Interviewer: The target is Enhancer of rudimentary homolog, with this sequence: MAQRHTIILIQPTTNRATRTFMDYESVPAAMDGICGQFEKRLKEANPNLRNITYDVSDLYKYIEALTDLSALVFDPAILAYAPFDRSWIKQQAFQRLKRLAKN

The starting design is an 80-residue minibinder: MLKNIEVKKDPDGSVWLDTDFALGLIIPDKKDPNYFLAILLAKDKDKPNGYEPSRFAVYGKKEEIEKVLKKMIEIAEELQ

This is the structural model for those sequences.
Amino acid sequence: MAQRHTIILIQPTTNRATRTFMDYESVPAAMDGICGQFEKRLKEANPNLRNITYDVSDLYKYIEALTDLSALVFDPAILAYAPFDRSWIKQQAFQRLKRLAKN
Amino acid sequence: MLKNIEVKKDPDGSVWLDTDFALGLIIPDKKDPNYFLAILLAKDKDKPNGYEPSRFAVYGKKEEIEKVLKKMIEIAEELQ
């Protein structure tokens, strides 16, 4: 499978100073990154827990609560970064979590 | 008239340039810090996340990218 360089644009709160981006070698890696950010937030909110568990609805609530979330994915067919919204991101994150659960 | 230009620099050398009509990103190559990816996207409220596909994406050494961009600015100023 071709790896597609993926940039995640995120603004967690209404404070514009919180805007940042992260880049990843692939879409699955970017989804792991987003889930990791959510898990970090859960760990900070529950510092005494050794294991953090959540369901997909918790992840979706996190994603919807972000002031802004977008993905830019390199598409070699057009030699450009194609933009995707948070609805697409939720789909990809679900597929990533589903694949990891099967392994 | 470009009124709202926000620039944010991250500790890893990454740069956001955010305007009313465009987003610019500079991303250092993790394997070679002399190389950078520079991306420019137009904003379009009718697109899925408010952006068109990138129209400008270039990878190269910092000095080379700077030279090209500075020269384009000089030429644009002469055309005014």

Designer: All structures and binding outcomes here are computed predictions, not measurements.

Interviewer: How would you classify the effect of the binder edit K8R on affinity: enhancing, neutral or detrimental?

Designer: Neutral, as predicted. Binder Lys8, in the first strand, hydrogen-bonds to the backbone of target Arg19, and arginine keeps both that bond and the positive charge. Binder Leu25 loses contact with target Leu9 at no apparent cost. The starting sequence remains the working design.

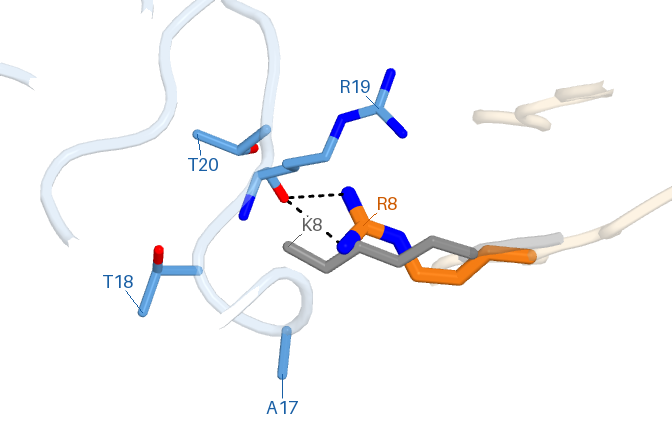
K8R near target Ala17, Thr18, Arg19 and Thr20, with the old side chain gray, the new one orange and target residues blue. In every panel, a dashed line is a polar contact in that particular model; the text goes by what most predictions agree on, which may be fewer bonds.

Interviewer: Compared with the working design, does E6Q/E52A improve binding?

Designer: No, predicted binding declines, and both loop edits are dropped. Binder Glu6 forms salt bridges with target Arg16 and Arg19, while binder Glu52 only grazes target Pro83. The variant cannot be placed reliably on the target. Losing a negative charge beside two arginines is a plausible cause, but the edits are not separated.

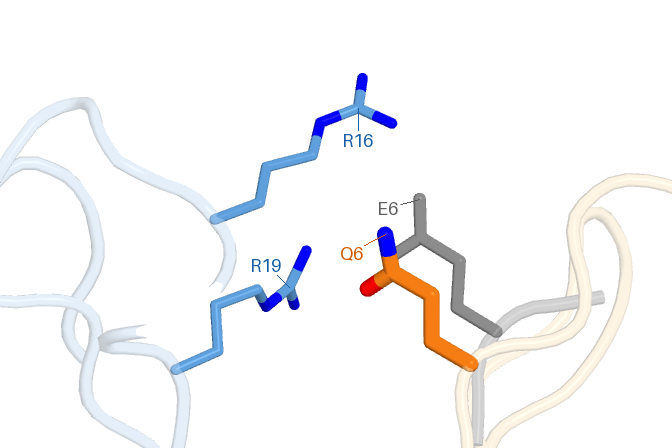
E6Q with target Arg16 and Arg19.

Interviewer: Would I26D make the binder hold the target any differently?

Designer: Yes, more weakly in the prediction, so isoleucine stays. Binder Ile26, in the third strand, hardly reaches target Phe21, and the variant's binding position is uncertain. Aspartate is charged and poorly suited to strands, so it may unsettle the binder's own sheet.

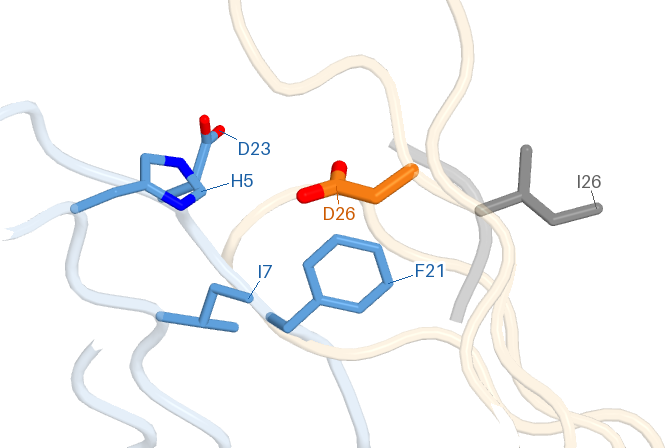
I26D laid onto the earlier design's pose, with target His5, Ile7, Phe21 and Asp23.

Interviewer: Any binding benefit from Y59R?

Designer: Yes, a predicted benefit, and Y59R joins the working design. Neither tyrosine nor arginine at this fifth-strand position keeps a contact with the target. Elsewhere, binder Leu25 loses its packing against target Leu9. The contacts do not explain the gain.

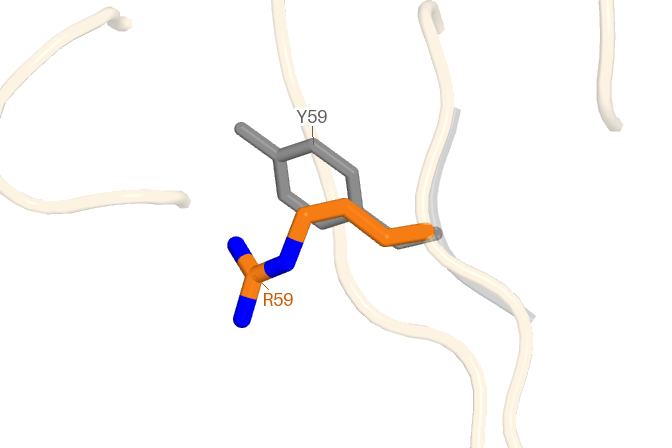
Y59R, with no target residue close enough to draw.

Interviewer: Is I27K deleterious to binding?

Designer: Yes, it is predicted to be severely deleterious and is discarded. Binder Ile27, in the third strand, rests against target Ile7, Phe21 and Asp23. With lysine, no dependable arrangement of the complex emerges. Although lysine could in principle pair with the aspartate, the two hydrophobic neighbours probably need a nonpolar partner, and burying a charge against them is costly.

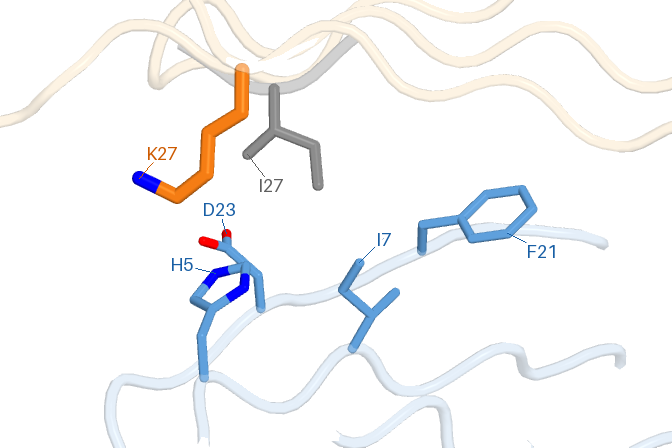
I27K with target His5, Ile7, Phe21 and Asp23.

Interviewer: Is L41I enhancing, neutral or detrimental for affinity?

Designer: Detrimental, by prediction, so leucine stays. Both side chains touch target Leu72 from the fourth strand, but binder Pro48 loses its packing with target Asp85, as does binder Asn49 with target Ser70. Isoleucine branches closer to the backbone, which may shift the neighbouring loop despite its similar hydrophobicity.

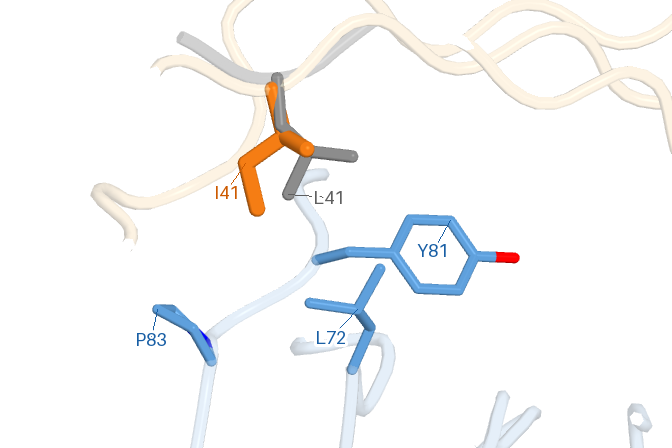
L41I with target Leu72, Tyr81 and Pro83.

Interviewer: Does the E66D variant bind better than the working design?

Designer: Yes, predicted binding improves greatly, and E66D is carried forward. Position 66 lies in the binder's helix, where neither acid steadily touches the target. Elsewhere, binder Glu6 loses its salt bridge to target Arg16, and binder Leu25 and Ile27 lose contact with target Ile7 and Asp23, respectively. These losses leave the improvement unexplained.

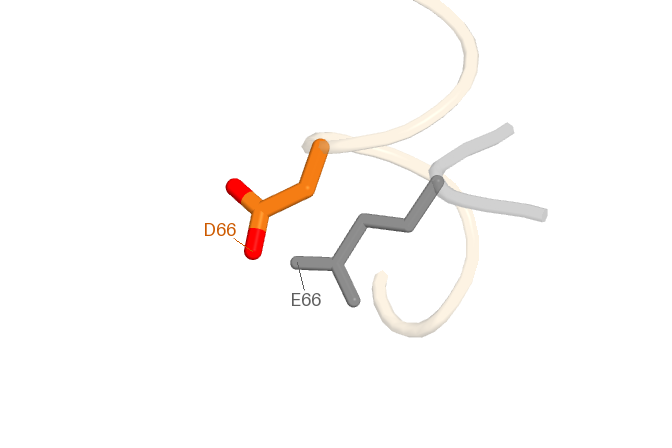
E66D, with no target residue near enough to show.

Interviewer: Would E52D change how well the binder binds?

Designer: No, essentially no change is expected. Binder Glu52 only brushes target Pro83 from its loop, and the shorter aspartate does likewise with the same charge. The working design keeps glutamate.

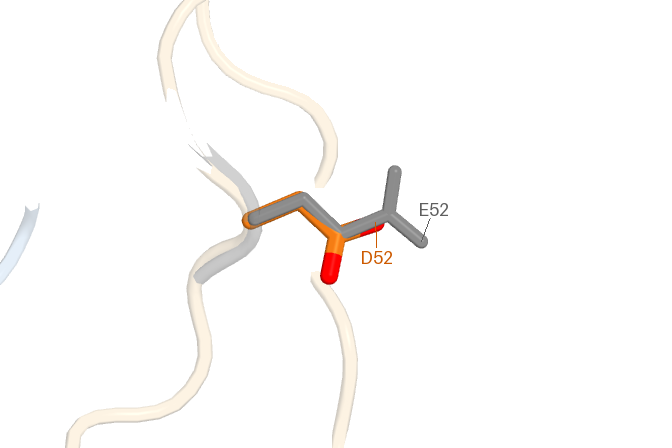
E52D, with no target residue within drawing range.

Interviewer: Does N49R bring any binding benefit?

Designer: No benefit and no harm are predicted, so it is not adopted. In the working design, binder Asn49 hydrogen-bonds to the backbone of target Pro83 and lies against target Pro83, Phe84 and Asp85. Arginine gives these up and meets target Asp68 instead. The new contact may compensate, or this loop position may simply be tolerant.

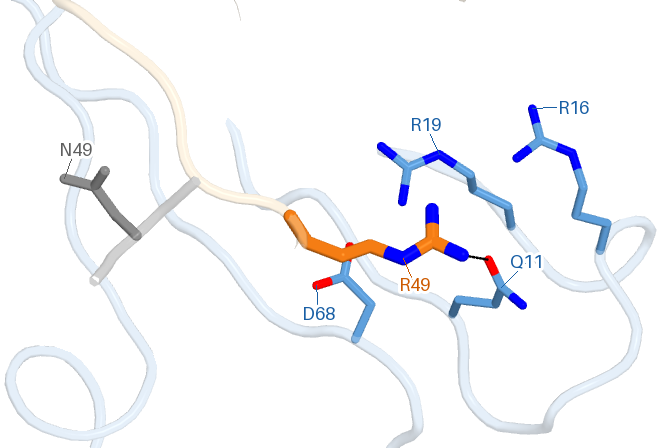
N49R, with the old binder laid onto the new pose, near target Gln11, Arg16, Arg19 and Asp68.

Interviewer: Is D18N/I26E harmful to binding?

Designer: Yes, the predicted harm is large, and neither edit is kept. Binder Asp18, in the second strand, forms salt bridges with target Arg16 and Arg19, whereas neutral asparagine holds no lasting contact. Binder Glu26, like isoleucine, only skims target Phe21, and binder Glu6 regains its bridge to target Arg16. The lost charge pairing is a likely contributor, but an acid at binder position 26 is also unfavorable in I26D, so either edit could be responsible.

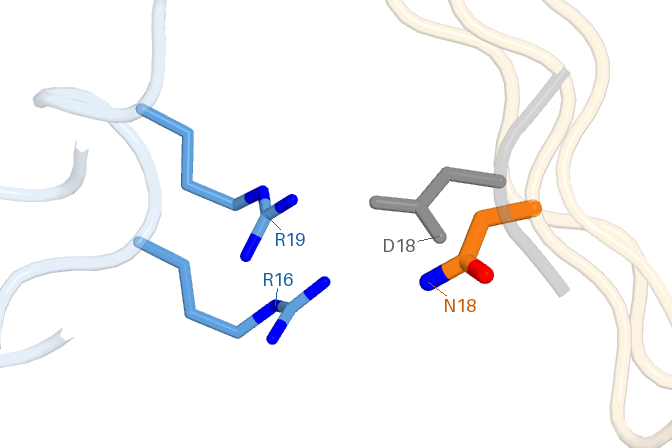
D18N with target Arg16 and Arg19.

Interviewer: How does K30W classify: enhancing, neutral or detrimental?

Designer: Detrimental to modelled affinity, so lysine stays. From its loop, binder Lys30 makes a salt bridge with target Asp23 and a hydrogen bond to that residue's backbone. Tryptophan instead leans on target His5 and Glu25, and binder Leu23 loses contact with target Leu9. Aromatic bulk seems a poor substitute for positive charge at this acidic patch.

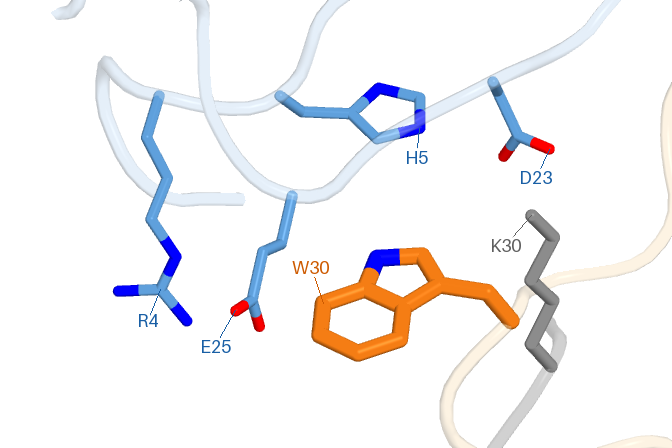
K30W with target Arg4, His5, Asp23 and Glu25.

Interviewer: Against the working design, does D12N/N49S show improved binding?

Designer: Yes, computed binding improves, and both loop edits enter the working design. Binder position 12 has no persistent target contact before or after. Binder Ser49 still sits against target Pro83, Phe84 and Asp85, though without asparagine's hydrogen bond to the Pro83 backbone. A smaller side chain may fit better there, or removing a negative charge may help, but neither edit can be credited alone.

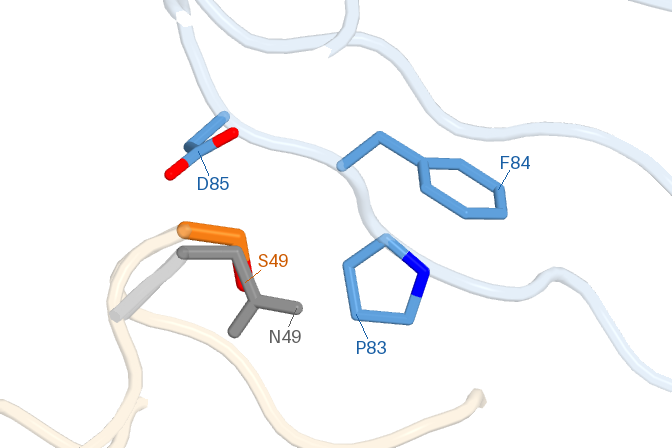
N49S with target Pro83, Phe84 and Asp85.

Interviewer: Would the binder bind any differently with W16H?

Designer: Yes, it is expected to bind more weakly, so tryptophan is retained. Binder Trp16 spreads from the second strand across target Leu9, Arg19, Thr20 and Phe21. Histidine reaches only Phe21. Binder Leu25 and Ile27 recover their contacts with target Ile7 and Asp23, respectively, but this apparently cannot replace the coverage of the larger, more hydrophobic ring system.

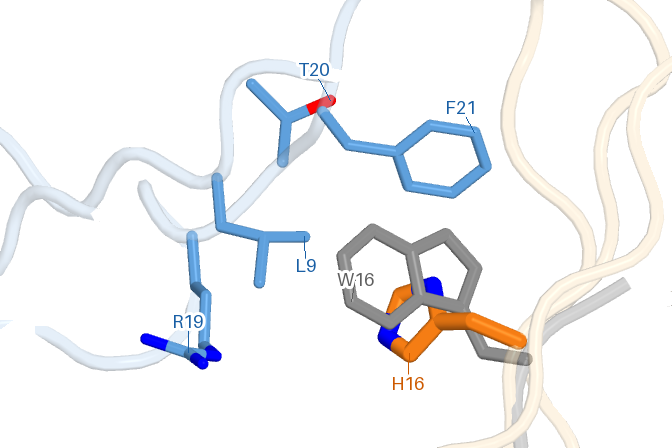
W16H with target Leu9, Arg19, Thr20 and Phe21.

Interviewer: Any gain in binding from K8R/Y51A?

Designer: None. The pair is a predicted liability and is set aside. Binder Tyr51, in a loop, touches target Leu9 and Pro83 and hydrogen-bonds to target Arg19, while alanine keeps only the Pro83 contact. Binder Lys8 has no stable contact by now, and arginine there bonds to the backbones of target Arg16 and Arg19.

The surroundings shift too. Binder Leu41 and Pro53 gain contacts with target Pro83 and Ile78, while binder Leu23, Leu25 and Pro48 lose target Leu9, Phe21 and Asp85, respectively. Since K8R alone is neutral in the starting design, the missing tyrosine is the likelier cause.

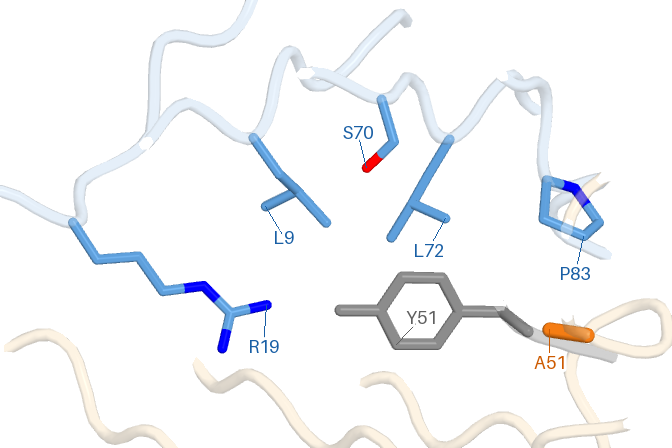
Y51A with target Leu9, Arg19, Ser70, Leu72 and Pro83.

Interviewer: Is D46N/Y51A deleterious to binding?

Designer: Yes, strongly so in the prediction, and the working design stands. Binder loop position 46 has no regular target contact with either side chain. Binder Ala51 lacks tyrosine's contacts with target Leu9 and Arg19 and scarcely meets target Pro83. Binder Pro48 and Pro53 also part from target Asp85 and Pro83, respectively. Both variants containing Y51A fare worse, suggesting that the ring anchors this loop, though D46N may add to the loss.

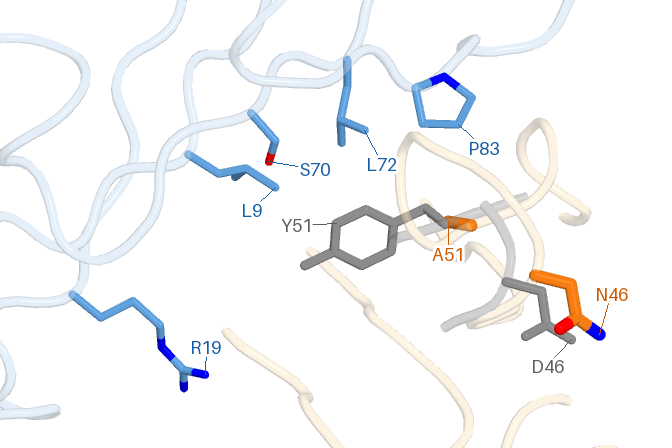
D46N/Y51A with target Leu9, Arg19, Ser70, Leu72 and Pro83.

Interviewer: Would you class K8R/S14A as enhancing, neutral or detrimental?

Designer: Neutral for predicted affinity, so neither edit is taken up. Binder Arg8 adds a hydrogen bond to the backbone of target Arg19, and binder Ala14, in the second strand, touches target Phe21 as serine does. Binder Asp10 and Asn12 gain hydrogen bonds to target Thr20. Meanwhile, binder Trp16 and Leu25 lose target Phe21, and binder Leu23 loses target Leu9. The polar gains may offset the lost packing.

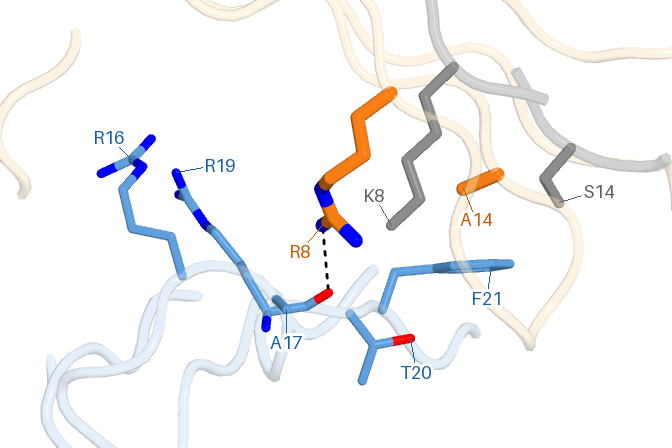
K8R/S14A with target Arg16, Ala17, Arg19, Thr20 and Phe21.

Interviewer: Which design is best overall?

Designer: The one carrying D12N/N49S/Y59R/E66D, which has a confidently modelled interface and is predicted to bind far better than the start. Its sequence is: MLKNIEVKKDPNGSVWLDTDFALGLIIPDKKDPNYFLAILLAKDKDKPSGYEPSRFAVRGKKEEIDKVLKKMIEIAEELQ

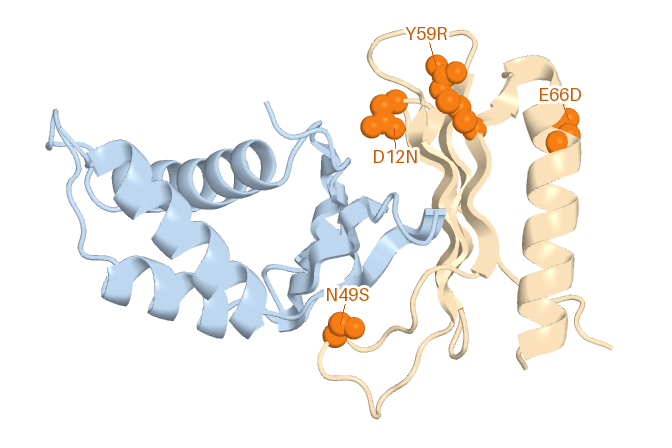
The whole final complex, with the target pale blue, the binder pale orange and the side chains that differ from the start as orange spheres.

Interviewer: What does this target want from a binder?

Designer: The predictions favor hydrophobic coverage of the target's strands around Ile7, Leu9 and Phe21. That means a broad aromatic at binder position 16 and a nonpolar side chain at 27, accompanied by binder Leu23 and Leu25. Against target Leu72, binder position 41 prefers leucine to isoleucine. Binder Tyr51 appears valuable for combining packing with a hydrogen bond, although that evidence comes from paired edits. Binder Leu37, Ile39, Ser54 and Ala57 surround target Tyr81, with Ser54 bonding backbone to backbone, but no variant tests them.

Around this core, the predictions favor complementary charges: binder Lys30 at target Asp23, and probably binder Asp18 at target Arg16 and Arg19. Binder Lys31 also pairs with target Glu25 in the final complex. Binder positions 8, 14, 49 and 52 tolerate some substitution.

They disfavor lysine at binder position 27, an acid at 26, tryptophan at 30, smaller side chains at 16 and probably 51, and possibly neutralizing the acids that face the target's arginines. Finally, they favor binder Arg59 and Asp66, which hold no steady contact with the target, so positions outside the interface deserve attention even when contacts cannot say why.